Student: The target is a transposase from Nitrobacteraceae: MRKGRVLTDEIREKIEQLFASMQKPTAAKIARRLSLKENTVYWYALCNGLLSKKPPSYGRKPYQRNGITINPYTPEHDAMLTEMRIAGHGFTAIAEALTERFGIPRNPHSVHNRSIMLAATADESEAA
The starting minibinder is: SKEELKEAINEFIKLMDQFDGEYEPIIDYLEKFLEALENGISKDELEDYLEDLEDFKEASERVHDRSEPYFKEFYEKLDKVIEELRKLLQ

This is the structural model for those sequences.
């Protein structure tokens, strides 16, 4: 019976180490090795950008999901977001600027989450 | 109730779609949960979904600042799903 936190500092470190060191890491393989549920590892990896060596959605085109058009971030969006973050702009200002510059609606929480994913994948690339 | 749980799940999915595709795997998972609720779901399956959603919350809490207004809504919606799921298991 599992009643407490599963993602201790030790477990998180092991998950990250295995994603970095295994030749073809998957949440399933790592979960089996660590005796964890696959979804425990998968959700951690998703939220921390461990599932890909590049930011998600690089090169993807707009698509439909449940009747909603999803507009993935492009390299040009990412570059401007990063430049504005370095210059000290807040996420609301960045979302407005991206919307104006590219004509695709962006909101502050999407921009904030994207900045987290960009930072995580940059760290993973340096460690590799 | 089961209907309140379905409503909470749908509201969370709508919010997740605002992240421009970054949370597609959890959306897929929640859509399977909705299908299970429609087609009949065991108590054991409900407990598994609860455990998985609590794991997702734990993972996301590590990277989000819940004090930010837009992440506050994220956790309000997620907590509502978890709350309604716990009520069904009582």
């Amino acid at each position: 019976m599992r009643k407490g936190r599963v993602l201790t500092d030790e477990i998180r470190e092991k998950i990250e180490q295995l994603f970095a060191s295994m030749q073809k890491p998957t949440a399933a393989k790592i979960a089996r090795r660590l005796s964890l549920k696959e979804n425990t590892v998968y959700w951690y990896a998703l939220c921390n950008g461990l599932l890909s060596k590049k930011p998600p959605s690089y090169g993807r085109k707009p698509y439909q999901r449940n009747g909603i058009t999803i507009n993935p971030y492009t390299p040009e969006h990412d570059a401007m977001l990063t430049e504005m973050r370095i210059a000290g702009h807040g996420f609301t200002a960045i979302a407005e600027a991206l919307t104006e510059r590219f004509g695709i609606p962006r909101n502050p929480h999407s921009v904030h989450n994207r900045s987290i994913m960009l930072a995580a994948t940059a760290d993973e690339s340096e460690a590799a | 109730s089961k209907e309140e749980l379905k409503e909470a799940i749908n509201e969370f999915i709508k919010l997740m779609d605002q992240f421009d595709g970054e949370y597609e795997p959890i959306i897929d998972y929640l859509e399977k949960f909705l299908e299970a609720l429609e087609n009949g779901i065991s108590k054991d399956e409900l407990e598994d979904y609860l455990e998985d959603l609590e794991d997702f919350k734990e993972a996301s809490e590590r990277v989000h600042d819940r004090s930010e207004p837009y992440f506050k809504e994220f956790y309000e919606k997620l907590d509502k799903v978890i709350e309604e799921l716990r009520k069904l298991l009582q």
All structures and outcomes here are computed predictions, untested by experiment.

The first trial is A59Y+Y70Q. Binder A59 rests against target W43, Y44 and C47, while binder Y70 touches target P108 and hydrogen-bonds to H112. Is predicted binding up, down or flat?

Tutor: Down, with no reliable placement on the target. Tyrosine may crowd alanine's niche, or glutamine may lack the ring's contacts.

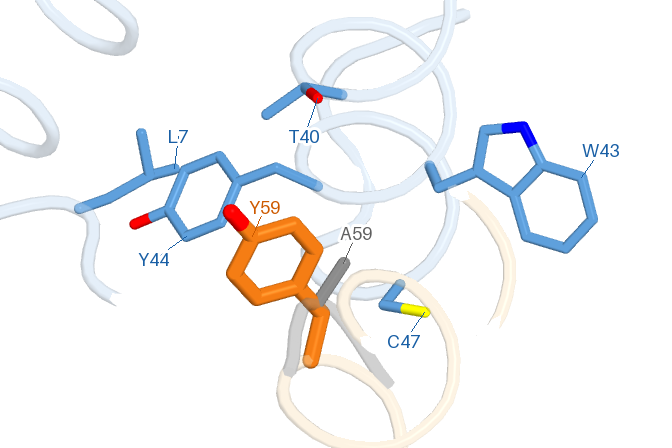
A59Y near target W43, Y44 and C47, with the old side chain gray, the new orange and target residues blue. Here and below, any dashes link polar atoms that lie close in one sampled model; the text counts only contacts that most of the models share.

Student: Loop residue E22 salt-bridges target R114, hydrogen-bonds to N113 and touches M117. Does E22D make the modelled binder less sticky?

Tutor: No, it is predicted to be much stickier, and becomes the parent. Aspartate keeps R114 and M117, while binder Y23 gains target M117 and binder H64 reaches target N113. The shorter acid may allow closer seating.

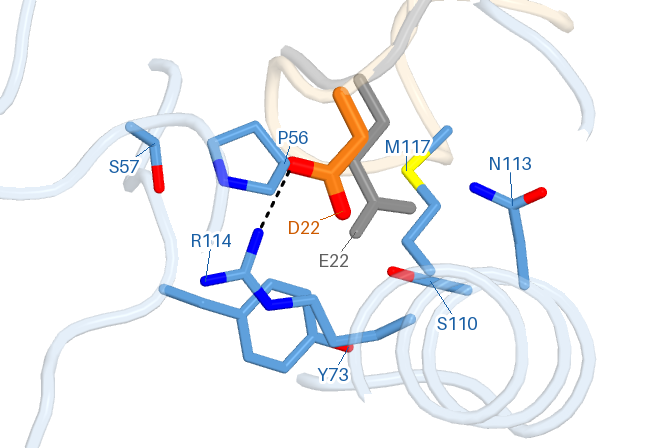
E22D near target N113, R114 and M117.

Student: I26, in helix 2, leans on target W43. Does I26A retain less predicted affinity than the parent?

Tutor: Yes, less. Alanine still touches W43 but presumably covers less of its ring.

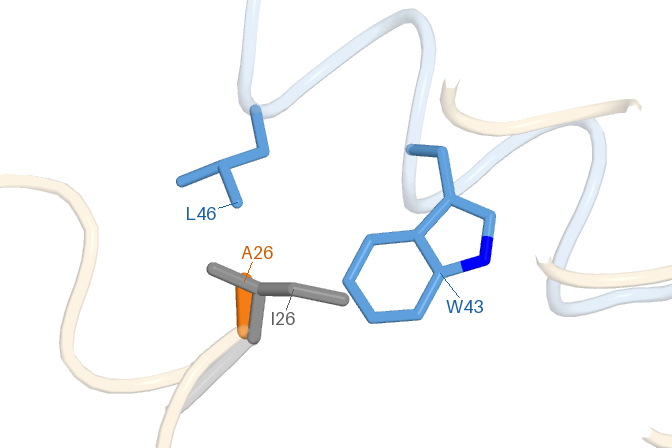
I26A near target W43 and L46.

Student: E4K+I26A adds a charge reversal in helix 1, where E4 has no lasting target contact. Is it predicted to be better, worse or equivalent?

Tutor: Worse. K4 stays unengaged, A26 touches target W43, and binder Q18 stops resting against target H109. I26A could account for the decline.

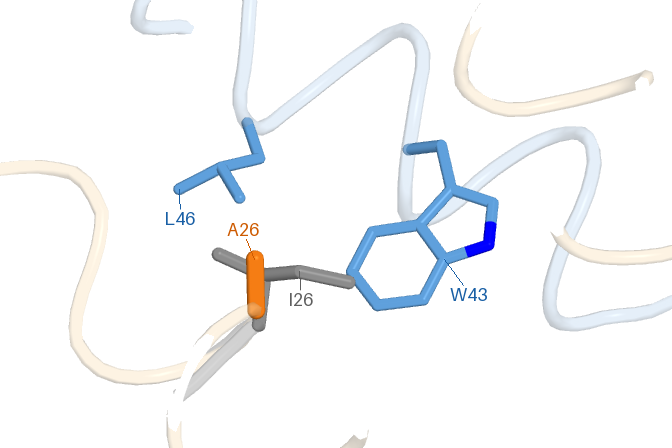
I26A near target W43 and L46.

Student: Y23 nestles among target L46, C47, N113 and M117, hydrogen-bonding to N113. Is Y23S a predicted improvement?

Tutor: No, a large step backward, without a dependable docking position. Serine keeps a hydroxyl but probably cannot span this largely nonpolar patch.

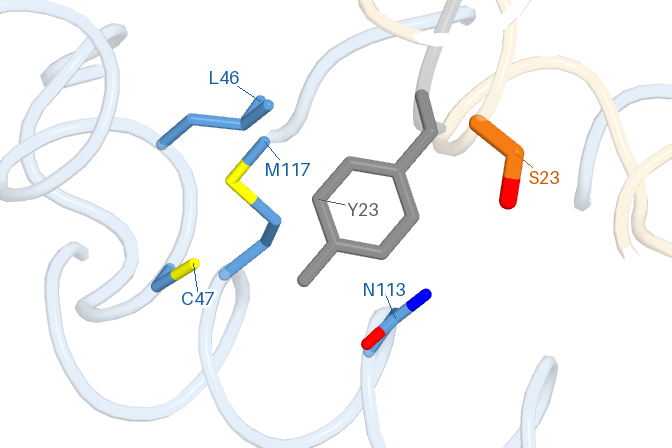
Y23S near target L46, C47, N113 and M117.

Student: I26 contacts target W43, and S60, in helix 3, just grazes C47. Is I26A+S60Y likely to hurt the interaction?

Tutor: No, it should help, and both mutations enter the parent. A26 keeps W43, while Y60 lies against target C47 and hydrogen-bonds to H109 and N113. Since I26A alone is unfavorable, the gain likely comes from tyrosine filling space and reaching polar partners.

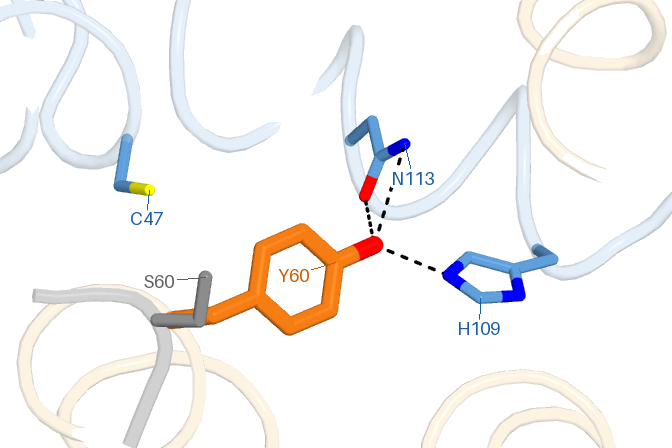
S60Y near target C47, H109 and N113.

Student: Q18 has a backbone hydrogen bond with target N107. D20 salt-bridges target R106, hydrogen-bonds to S110 and touches Y73. Is predicted binding up, down or flat after Q18L+D20M?

Tutor: Far down. L18 only brushes target I68 and N107, and M20 moves to I70 and N71. Nonpolar side chains seem poorly suited here, though neither mutation is isolated.

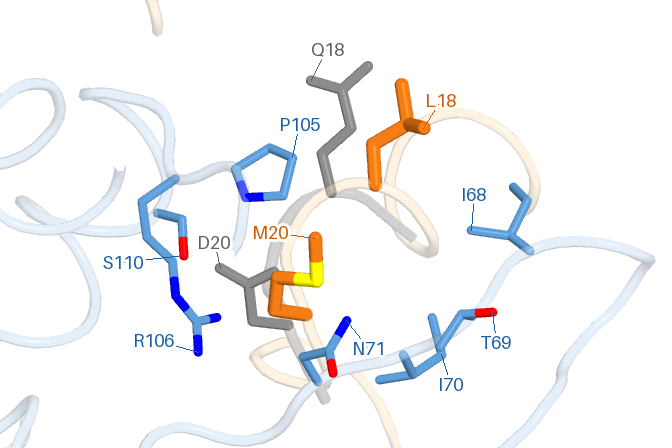
Q18L+D20M near target I68, I70, N71, R106 and S110.

Student: E51 salt-bridges target K37, and F71, in helix 4, meets target H109 and H112. Is E51D+F71Y predicted to be less sticky?

Tutor: Yes, much less, and its placement is uncertain. The shorter acid might miss K37, or the added hydroxyl might fit badly.

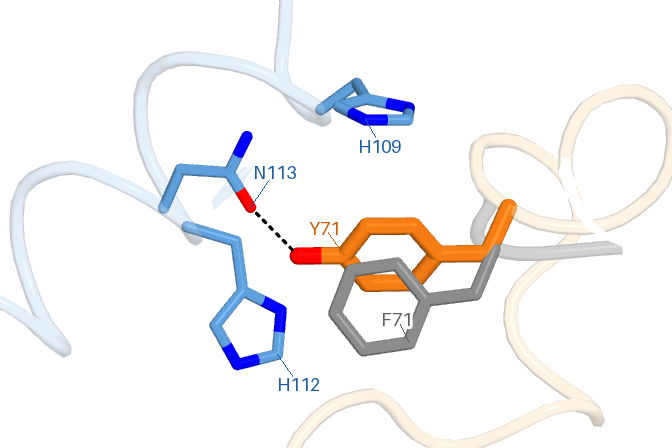
F71Y near target H109, H112 and N113.

Student: E4 makes no persistent target contact. Does E4K alone retain less predicted affinity?

Tutor: No, about the same, so the parent stays. Lysine finds no partner either, which probably explains the indifference.

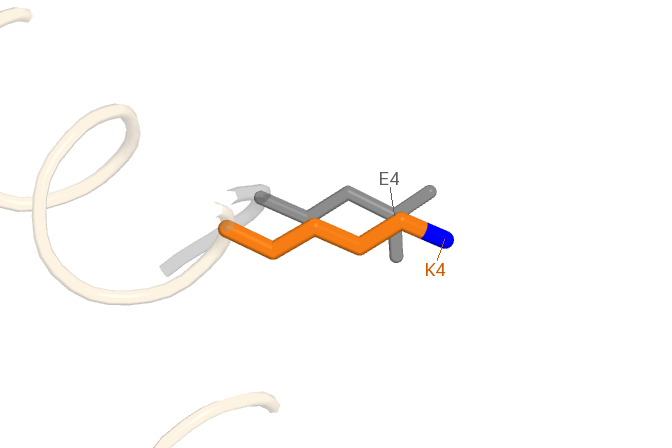
E4K, with no target residue close enough to draw.

Student: E54 skims target R2, and A59 sits against W43, Y44 and C47. Is E54Q+A59H predicted to be better, worse or equivalent?

Tutor: Much worse. Q54 is unengaged, H59 hydrogen-bonds to target C47's backbone, and the binder shifts, breaking its D22 bridge to target R114. Bulk at 59 may be the problem, but both enlargements come with another mutation.

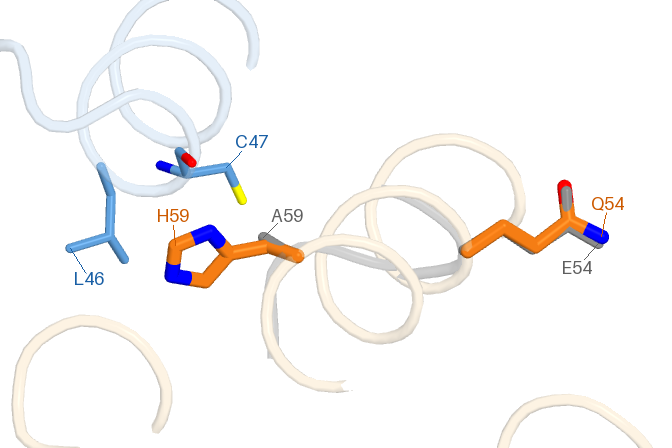
E54Q+A59H near target L46 and C47, with the old binder laid onto the new pose.

Student: E51 pairs with target K37, and E58 touches target R5. Is E51D+E58K a predicted improvement?

Tutor: No, a big setback. D51 trades K37 for R5, and binder D52 and D55 lose hydrogen bonds to target N39 and T40. K58 puts positive charge near R5, so repulsion may contribute.

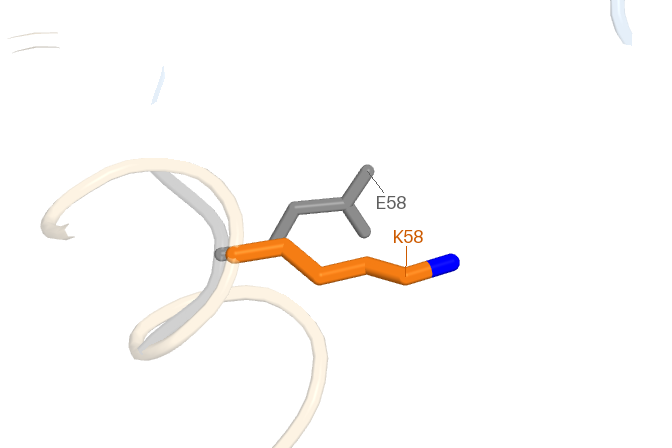
E58K, with the old binder laid onto the new pose and no target residue close enough to draw.

Student: L15, in helix 1, has no regular target contact. Is L15A likely to hurt the interaction?

Tutor: Yes, it is predicted to hurt badly. A15 makes no lasting contact either, yet binder Y60 and Y70 lose hydrogen bonds to target N113 and H109. Direct contacts don't explain this; leucine may support the binder's fold.

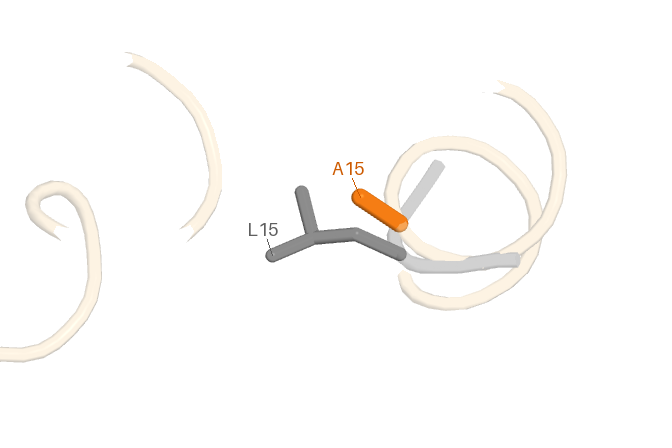
L15A, with no target residue close enough to draw.

Student: D55 salt-bridges target R2 and hydrogen-bonds to T40. Is predicted binding up, down or flat after D55R?

Tutor: Sharply down, with no trustworthy arrangement of the complex. A long, positive side chain probably suits this basic patch poorly.

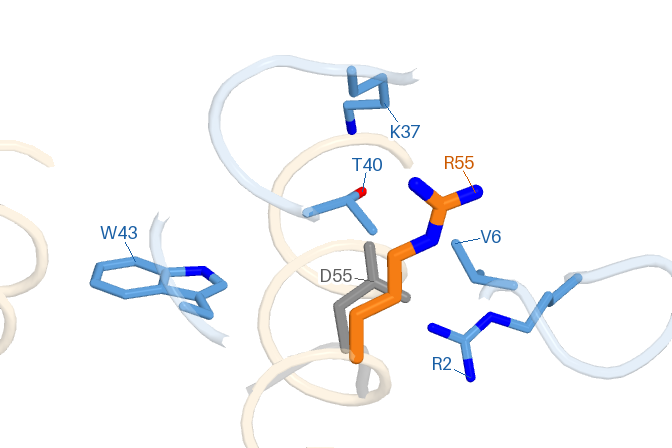
D55R near target R2, K37 and T40, with the variant laid onto the earlier design's pose.

Student: I27 touches target R65, and F71 touches H109 and H112. Is I27W+F71L predicted to be less sticky?

Tutor: No, much stickier, and both join the parent. W27 spreads over target R65, N66 and I70, while L71 keeps only H109. Tryptophan's broad face plausibly helps, but the mutations' shares cannot be separated.

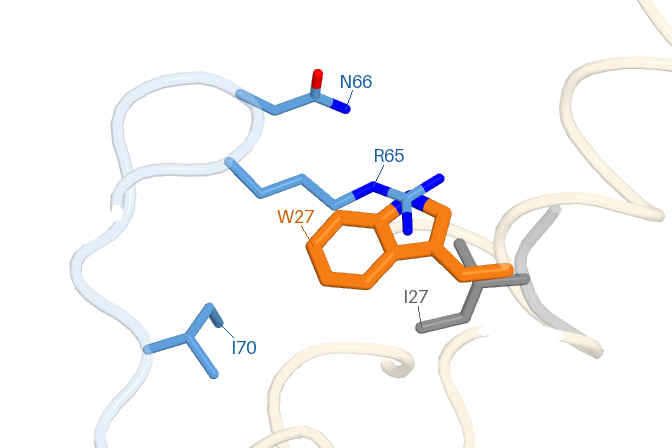
I27W near target R65, N66 and I70.

Student: Q18 hydrogen-bonds to target N107 and H109, while D20 holds R106 and S110. Does Q18M+D20E retain less predicted affinity?

Tutor: Yes, far less. M18 rests on target H109, with a backbone hydrogen bond to N113, and E20 switches its salt bridge to R114. Keeping the charge is insufficient in this pair; reach may matter, as may glutamine's amide.

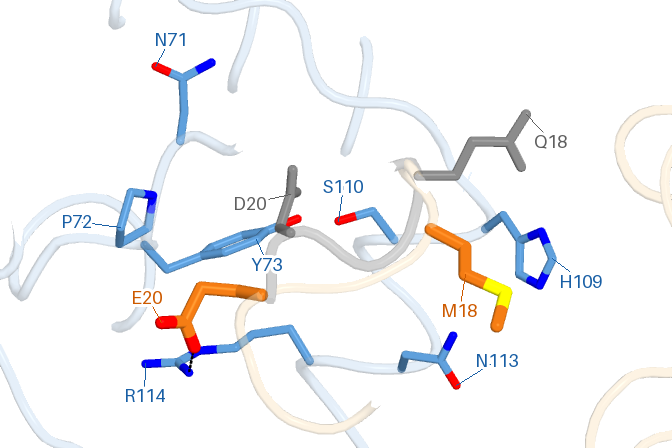
Q18M+D20E near target Y73, H109, N113 and R114, with the old binder laid onto the new pose.

Student: Y60 touches target C47 and hydrogen-bonds to H109 and N113. Is Y60D predicted to be better, worse or equivalent?

Tutor: Worse. Aspartate keeps only the H109 bond. Like serine, it seems too small to span the site.

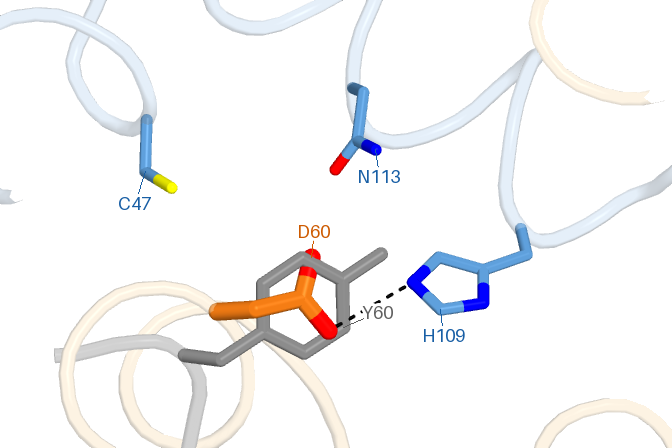
Y60D near target C47, H109 and N113.

Student: E51 now salt-bridges target R5 and K37, and F56 lies against W43 and C47. Is E51Q+F56V a predicted improvement?

Tutor: No, a major step back, and no convincing pose emerges. Losing the charge, the aromatic surface or both could be responsible.

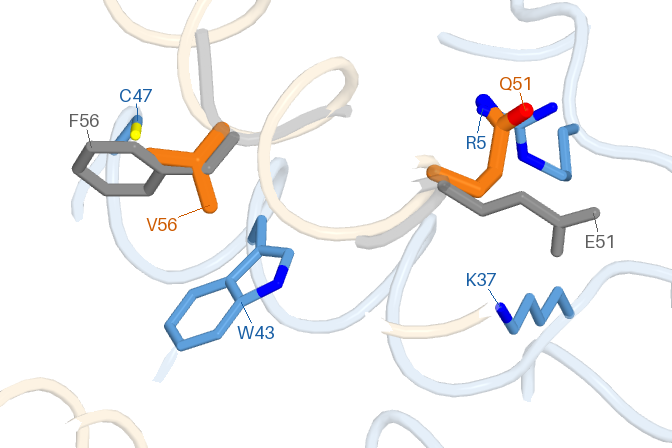
E51Q+F56V near target R5, K37, W43 and C47, with the variant laid onto the earlier design's pose.

Student: Which design is best overall?

Tutor: The one carrying E22D+I26A+I27W+S60Y+F71L, predicted to bind far better than the start, with a confidently modelled interface: SKEELKEAINEFIKLMDQFDGDYEPAWDYLEKFLEALENGISKDELEDYLEDLEDFKEAYERVHDRSEPYLKEFYEKLDKVIEELRKLLQ

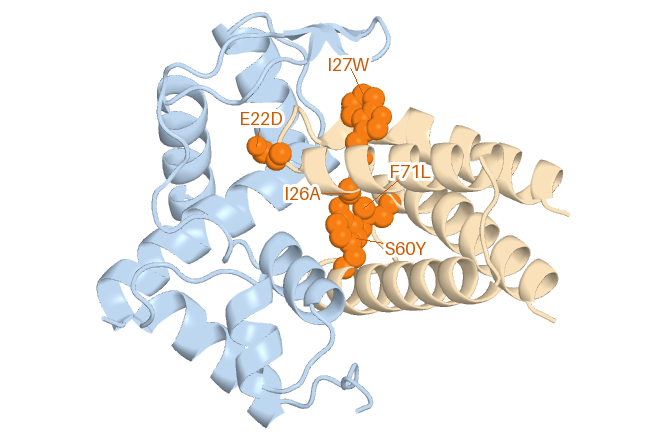
The final complex, with the target pale blue, the binder pale orange and side chains differing from the start as orange spheres.

Student: What does this target want from a binder?

Tutor: The predictions favor central aromatics: binder Y23 over target L46, C47 and M117, and binder Y60 reaching target H109 and N113. Paired mutations also suggest binder F56 against target W43, W27 against target R65, and a small residue at binder position 59.

Around these, they favor acids facing the target's basic residues, especially aspartate at binder 22 for target R114 and at 55 near target R5 and T40. Less certainly, they favor keeping binder Q18 and D20 beside target R106 to S110, and binder E51 by target K37.

They disfavor shrinking binder Y23 or Y60, adding positive charge at 55 and possibly 58, and trimming L15, which matters despite lying outside the interface.